Nanobody variants against a DUF7673 domain-containing protein

The target is a DUF7673 domain-containing protein from Pseudomonadota: MIPGTSATTPPQRRPVILHVSFDEAGAAIGRLLAIAMPPTRAAETGASWKVADFLLAWWNGDECGHFPIIHLCNVDAVIAEDMLTIMAYLAQESTTYADAWGYRDAMGDLWVRYRGDPAEAV

The binder starts as this nanobody, with both chains numbered sequentially as shown: EVQLVESGGGVVQPGRSLRLSCAASGFTLSRYSMHWVRQAPGKGLEWIGNIKTTGSTNYNPSLKSLVTISRDDSTNTLYLQMNSLRAEDTAIYYCAREKFQTPNPDSLWFDSWGKGTLVTVSS

Backbone model:
Amino acid sequence: MIPGTSATTPPQRRPVILHVSFDEAGAAIGRLLAIAMPPTRAAETGASWKVADFLLAWWNGDECGHFPIIHLCNVDAVIAEDMLTIMAYLAQESTTYADAWGYRDAMGDLWVRYRGDPAEAV
Amino acid sequence: EVQLVESGGGVVQPGRSLRLSCAASGFTLSRYSMHWVRQAPGKGLEWIGNIKTTGSTNYNPSLKSLVTISRDDSTNTLYLQMNSLRAEDTAIYYCAREKFQTPNPDSLWFDSWGKGTLVTVSS
Repeated sequence: MIPGTSATTPPQRRPVILHVSFDEAGAAIGRLLAIAMPPTRAAETGASWKVADFLLAWWNGDECGHFPIIHLCNVDAVIAEDMLTIMAYLAQESTTYADAWGYRDAMGDLWVRYRGDPAEAV
Repeated sequence: EVQLVESGGGVVQPGRSLRLSCAASGFTLSRYSMHWVRQAPGKGLEWIGNIKTTGSTNYNPSLKSLVTISRDDSTNTLYLQMNSLRAEDTAIYYCAREKFQTPNPDSLWFDSWGKGTLVTVSS
């Protein structure tokens, strides 16, 4: 056998899917909801809008919009960490709805705020 | 205000077809997942199917071959086409608006309903 040299052996794949518990995922979602739903519309920021896009894309990307991956570069690191936490949880599970953490109504309010029908605005 | 008005019900003979309409006002129909639900006399609510904002449809498996849901965005109207009607299809038919486009079928929340239109299938 040829003595092992690192030059001829590719590095082993590092695991990219870390275990994230149900409670850890729920806490991350809750923190992101707070950022997307500040007490007033005037307190919304560019981060609020990007977080809303992320949560709605997770919730129902086919009907509620998409999240451009590049926006991970345009939010604070702690926000990006929460987004990655949720994505890691999803990679471990086939289907988990916001309902499982009791966030169904919060996701509905998020949809109304960021995707609401202008015909109902009055 | 949000309103849904069903029409097109009536007495029909078995084997016939019927198209029900649901006129929506106060909101843009295509921005919501819309559903048809029916209630036979003395029975609970039975889900017929939906049309999602994307235009794709899903149906109750027991009814799939007999019904078609469509919408006309230019008239803001939802339709239910029913074929080969049977006595057991006698019911009040409602259209319903999903509050938000939940991906969880077990957590559907309808925030608007019509008053319904009665279909009686009788020989």

Every structure and every effect here comes from computing and comparing predicted complexes, and none is measured.

Step 1. Carrying W109Y in CDR3, the binder is predicted to bind about as well as the starting design, our first baseline. The tryptophan rests against target R104, whereas the smaller tyrosine only grazes it, and binder F27 loses its contact with target E120. That suggests the tryptophan's packing is worth little, and the baseline stays.

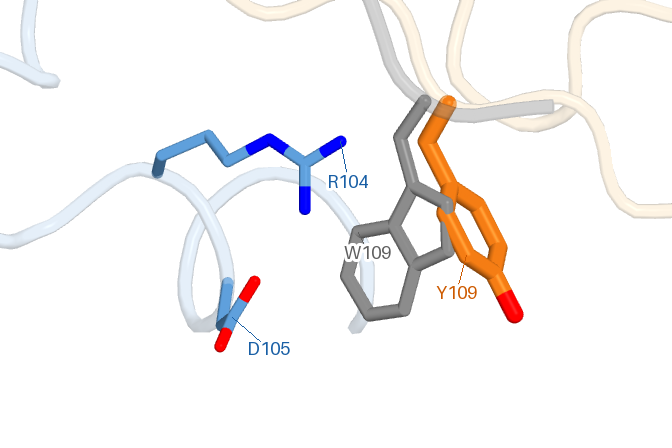
W109Y beside target R104 and D105, with the old side chain in gray, the new one in orange and the target's residues in blue. Each close-up shows one of several predicted models, with close polar atoms joined by dashes; only those that persist from model to model count as bonds in the text.

Step 2. For P105E, also in CDR3, the predicted binding outlook is negative. The proline makes only glancing contact with target Y97, and the glutamate variant cannot be placed reliably. So light a contact does not explain the loss, though proline's rigid backbone may help shape the loop. We keep P105.

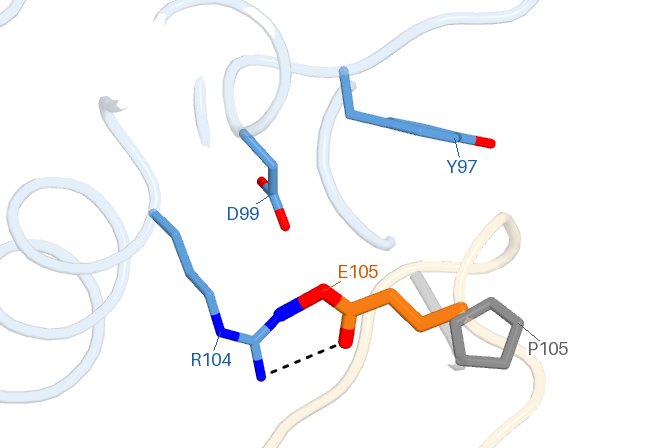
P105E with target Y97, D99 and R104.

Step 3. For T102E in CDR3, the model expects binding to fall. The threonine lies against target W59, and with glutamate there is no dependable structure to inspect. A longer, negatively charged side chain may be a poor neighbour for that aromatic ring, especially on a surface already rich in acids. T102 stays.

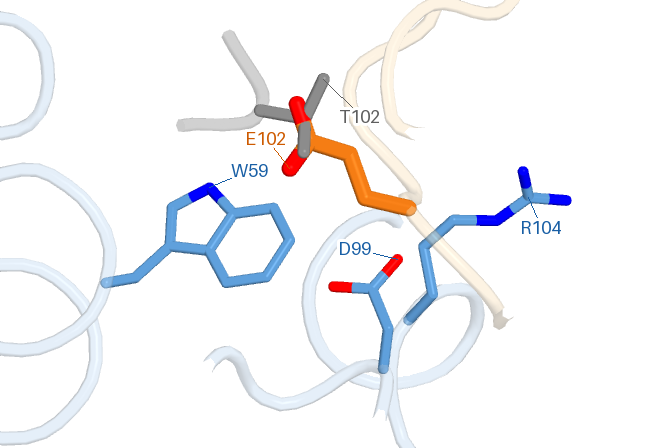
T102E, laid onto the baseline's pose, with target W59, D99 and R104.

Step 4. With R31N in CDR1, the modelled binder appears to hold the target less tightly. The arginine hydrogen-bonds to the backbone of target R115 and G116, and lies along target D117, forming a salt bridge. The variant's placement is uncertain, but a short, neutral asparagine plausibly lacks both the reach and the charge for that job. We keep R31.

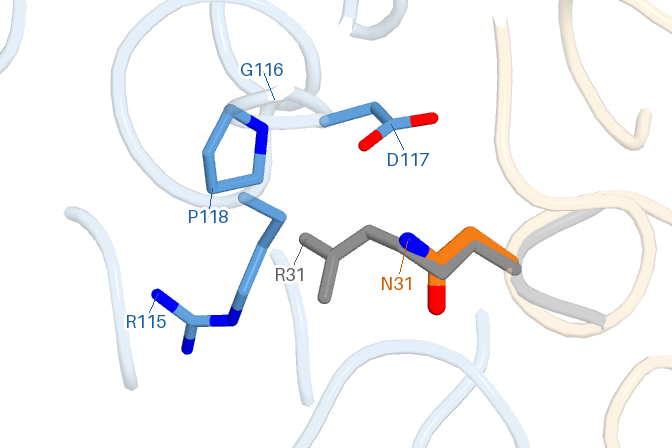
R31N, superimposed on the baseline's pose, with target R115, G116, D117 and P118.

Step 5. Relative to the baseline, F100Y in CDR3 is predicted to bind about the same. The phenylalanine touches target W59, R104 and G108, while the tyrosine keeps G108 and trades the other two for V112. Nearby, binder Q101 shifts its packing from target E63 to W111, and binder P103 picks up target N60. The gains and losses seem to cancel, and F100 remains.

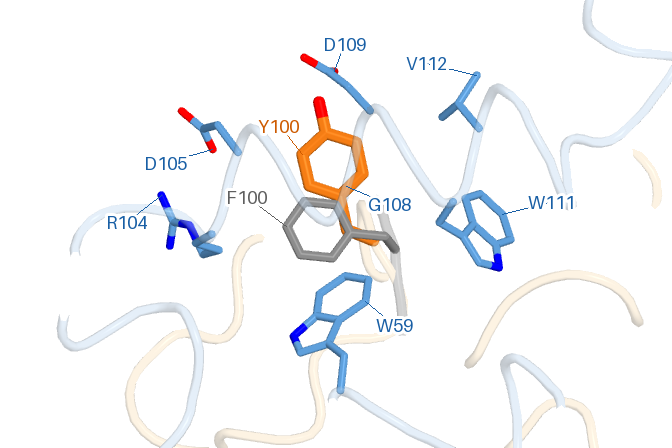
F100Y among target residues including W59, R104, G108 and V112.

Step 6. Carrying T28I+S107T, the binder is expected to bind worse than the baseline. T28, in CDR1, hydrogen-bonds to target D117 through both side chain and backbone. S107, in CDR3, hydrogen-bonds to target D99 and has a backbone hydrogen bond with target R104. The variant yields no trustworthy arrangement. Isoleucine removes a hydroxyl, and threonine adds a methyl that could crowd its neighbours, but we cannot assign the loss to either replacement. Neither is kept.

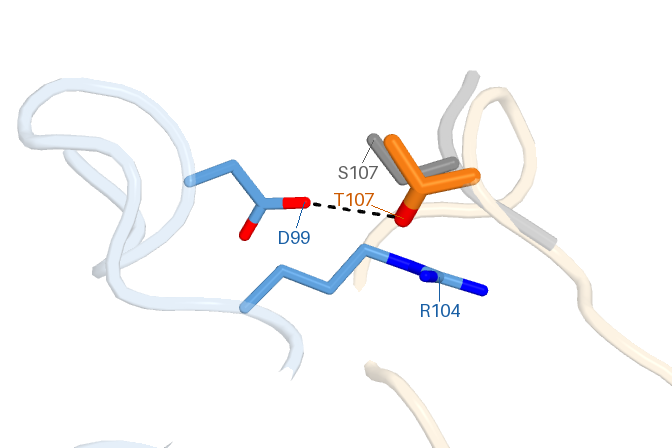
The S107T replacement with target D99 and R104.

Step 7. For T28H alone, the computed binding outlook is roughly neutral. Histidine preserves the threonine's side-chain and backbone hydrogen bonds to target D117 and adds some packing against it. The position seems to accept a larger residue that can still hydrogen-bond, with no evident reward for the extra contact. The baseline keeps T28.

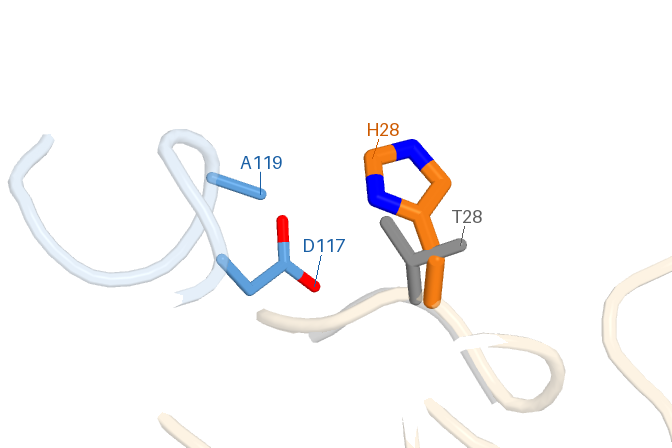
T28H beside target D117 and A119.

Step 8. For L108I+W109T in CDR3, the model expects binding to rise sharply. Binder residue 108 only brushes target R104, whether it is leucine or isoleucine. At 109, the tryptophan's packing against that arginine gives way to a hydrogen bond from threonine. The rest of the loop adjusts: binder N104 gains a hydrogen bond to target D99, binder P103 gains contact with target N60 but loses its backbone hydrogen bond to target Y97, and binder T102 leaves target W59. A small polar residue may let the loop settle better, although this step alone cannot separate the two replacements. Both enter the new baseline.

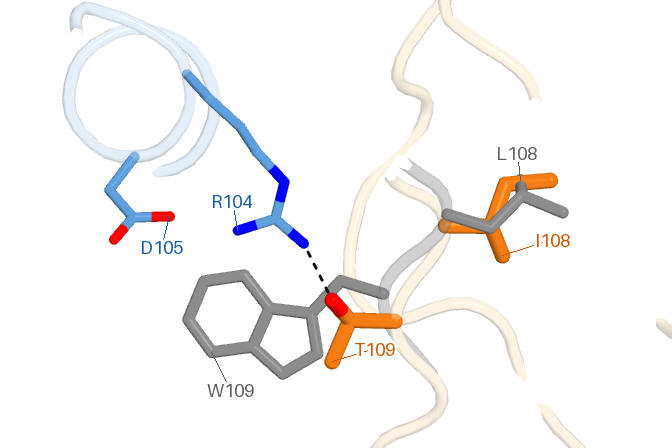
L108I+W109T with target R104 and D105.

Step 9. With R97N, at the base of CDR3, the binder is predicted to bind far less tightly. The arginine forms a salt bridge with target E120, which a short, uncharged asparagine cannot reproduce. No convincing complex emerges for the variant, so we can only infer that this charge pair is an important anchor. R97 stays.

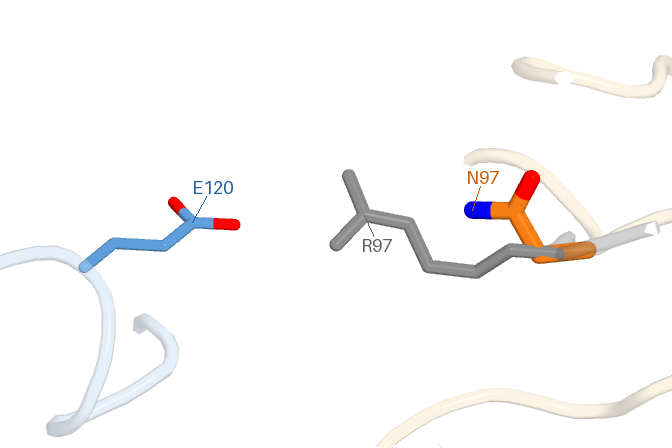
R97N with target E120.

Step 10. Relative to the current baseline, F100Y is expected to bind about the same. Here the phenylalanine nestles among target W59, R104, G108 and W111. Tyrosine retains only the G108 packing and adds a hydrogen bond to target D109, while binder Q101 stops packing against target E63. The new polar bond may just offset the lost packing, and we keep phenylalanine.

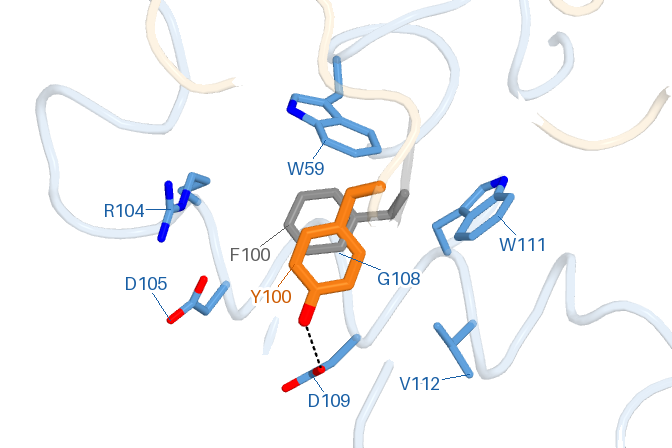
F100Y with target residues including W59, R104, G108, D109 and W111.

Step 11. Carrying N104M in CDR3, the binder is severely impaired in predicted binding. The asparagine sits against target Y97 and D99 and hydrogen-bonds to the latter. The variant has no reliable position on the target. Methionine is longer and has no side-chain donor to offer the aspartate, so both size and chemistry may count against it. N104 is retained.

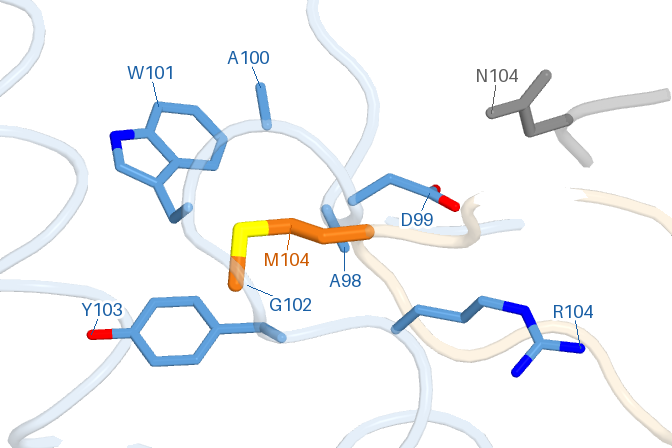
N104M, laid onto the baseline's pose, with the target stretch from A98 to R104.

Step 12. For P103T in CDR3, the predicted binding outlook is strongly negative. The proline ring fits against target W59, N60 and Y97, while the threonine variant's contacts cannot be established. Proline both restrains the backbone and presents a compact nonpolar surface to aromatic rings, and threonine probably sacrifices some of each. P103 stays.

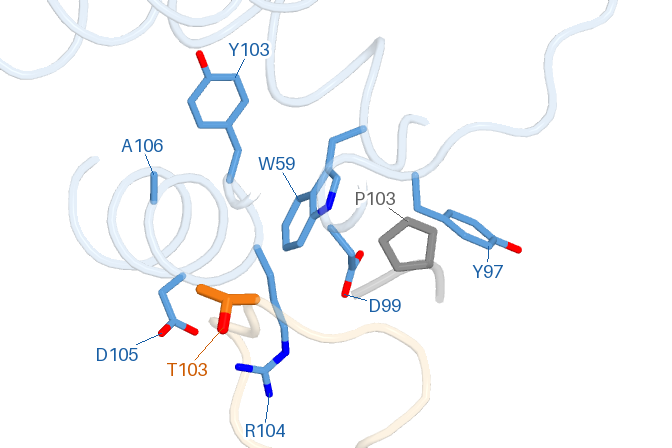
P103T, superimposed on the baseline's pose, with target residues including W59, Y97 and D99.

Step 13. For T109W, the model expects binding to fall steeply. This restores the CDR3 tryptophan while leaving I108 in place. The hydroxyl that bonded to target R104 is gone, and the complex becomes uncertain. We can now say that L108I alone does not deliver the gain of step 8, which needs T109. Since tyrosine did no better than tryptophan, the position seems to prefer a small polar side chain to a large ring. We keep T109.

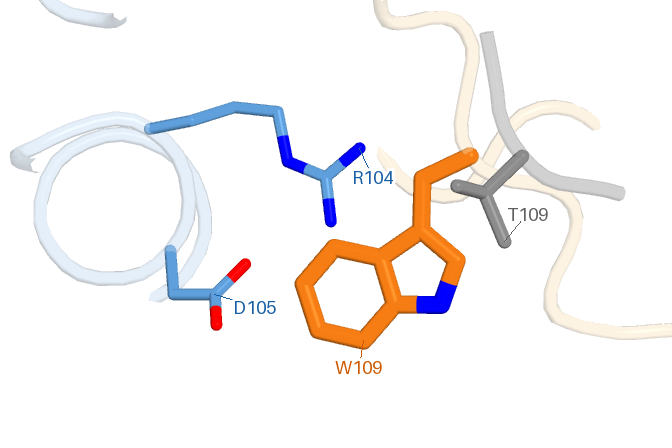
T109W beside target R104 and D105.

Step 14. With Y32R in CDR1, the modelled binder appears to bind more tightly. Both side chains lie against target W111, but the tyrosine's hydrogen bond to target E120 becomes a salt bridge with arginine. Elsewhere, binder Q101 exchanges packing for a hydrogen bond at target E63, and binder F100 loses contact with target W59 and R104. Arginine probably suits this spot because it can cover the aromatic ring while bringing positive charge to the acid. Y32R joins the baseline.

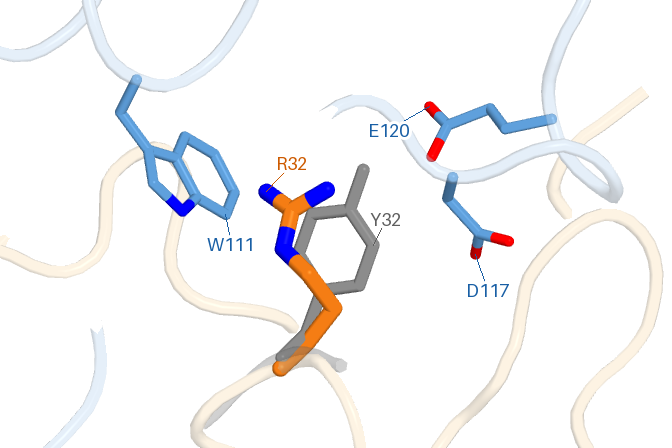
Y32R with target W111, D117 and E120.

Step 15. Relative to that baseline, Q101P in CDR3 is predicted to bind better. The glutamine hydrogen-bonds to target E63, touches target W111 and makes a backbone hydrogen bond with target N60. Proline keeps the backbone bond and fits against target W59, E63, C64 and W111. It gives up the hydrogen bond to E63, and binder T53 also stops packing against that residue. Broader packing, perhaps with a stiffer loop, seems to outweigh those losses. Q101P is carried forward.

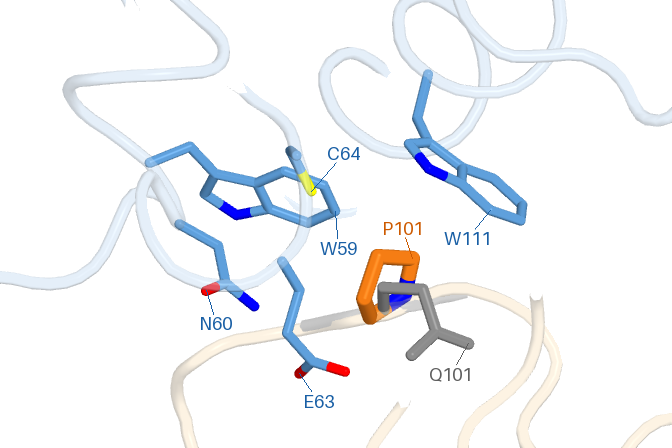
Q101P among target W59, N60, E63, C64 and W111.

Step 16. Carrying N104V in CDR3, the binder is expected to bind more weakly than the baseline. Valine still touches target D99, but loses the asparagine's hydrogen bond to it and the contact with target Y97. Binder S107 also loses its bond to D99 and binder P105 parts from Y97, while binder T102 gains a hydrogen bond to D99 that apparently does not compensate. Together with methionine, this suggests that binder position 104 needs a polar partner for the aspartate. N104 stays.

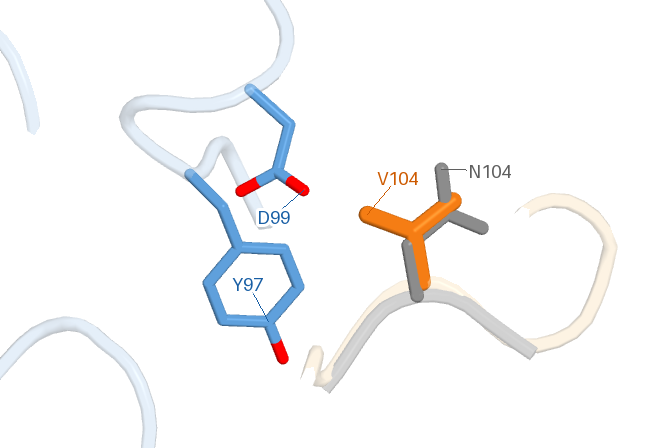
N104V with target Y97 and D99.

The best design overall carries Y32R+Q101P+L108I+W109T and is predicted to bind far better than the start, with a confidently modelled interface: EVQLVESGGGVVQPGRSLRLSCAASGFTLSRRSMHWVRQAPGKGLEWIGNIKTTGSTNYNPSLKSLVTISRDDSTNTLYLQMNSLRAEDTAIYYCAREKFPTPNPDSITFDSWGKGTLVTVSS

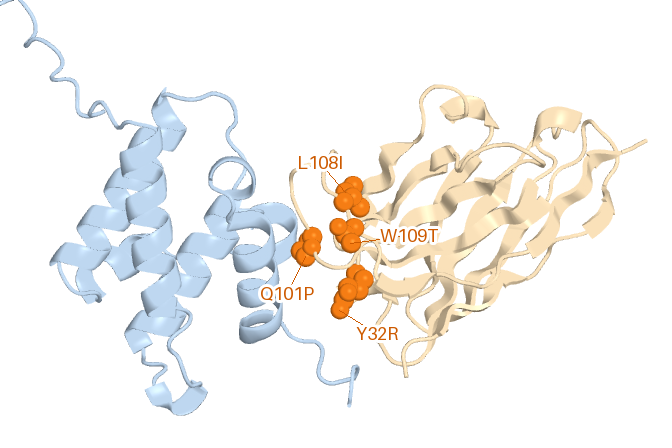
The whole final complex, with the target in pale blue, the binder in pale orange and the side chains that differ from the start as orange spheres.

So what does this target want from a binder? Along its acidic loop, the predictions favor positive charge and hydrogen bonds. Binder R32 and R97 pair with target E120, and binder R31 reaches target D117 and the neighbouring backbone. At binder position 28, either threonine or histidine can bond to D117.

Around target W59, Y97 and W111, the predictions favor closely fitting rings: proline at binder positions 101 and 103, and phenylalanine or tyrosine at 100. In the final model, binder F100 again touches target W59 and R104, and binder P105 rests against target Y97. At target D99 and R104, they favor small hydrogen-bonding side chains, supplied by binder N104, S107 and T109. Binder S33 and T53 similarly bond to target E63, though no step tests them.

The changes to avoid in the binder, on these predictions, are asparagine in place of arginine at 31 or 97, glutamate at 102 or 105, threonine in place of proline at 103, a hydrophobic residue at 104 and a bulky aromatic at 109.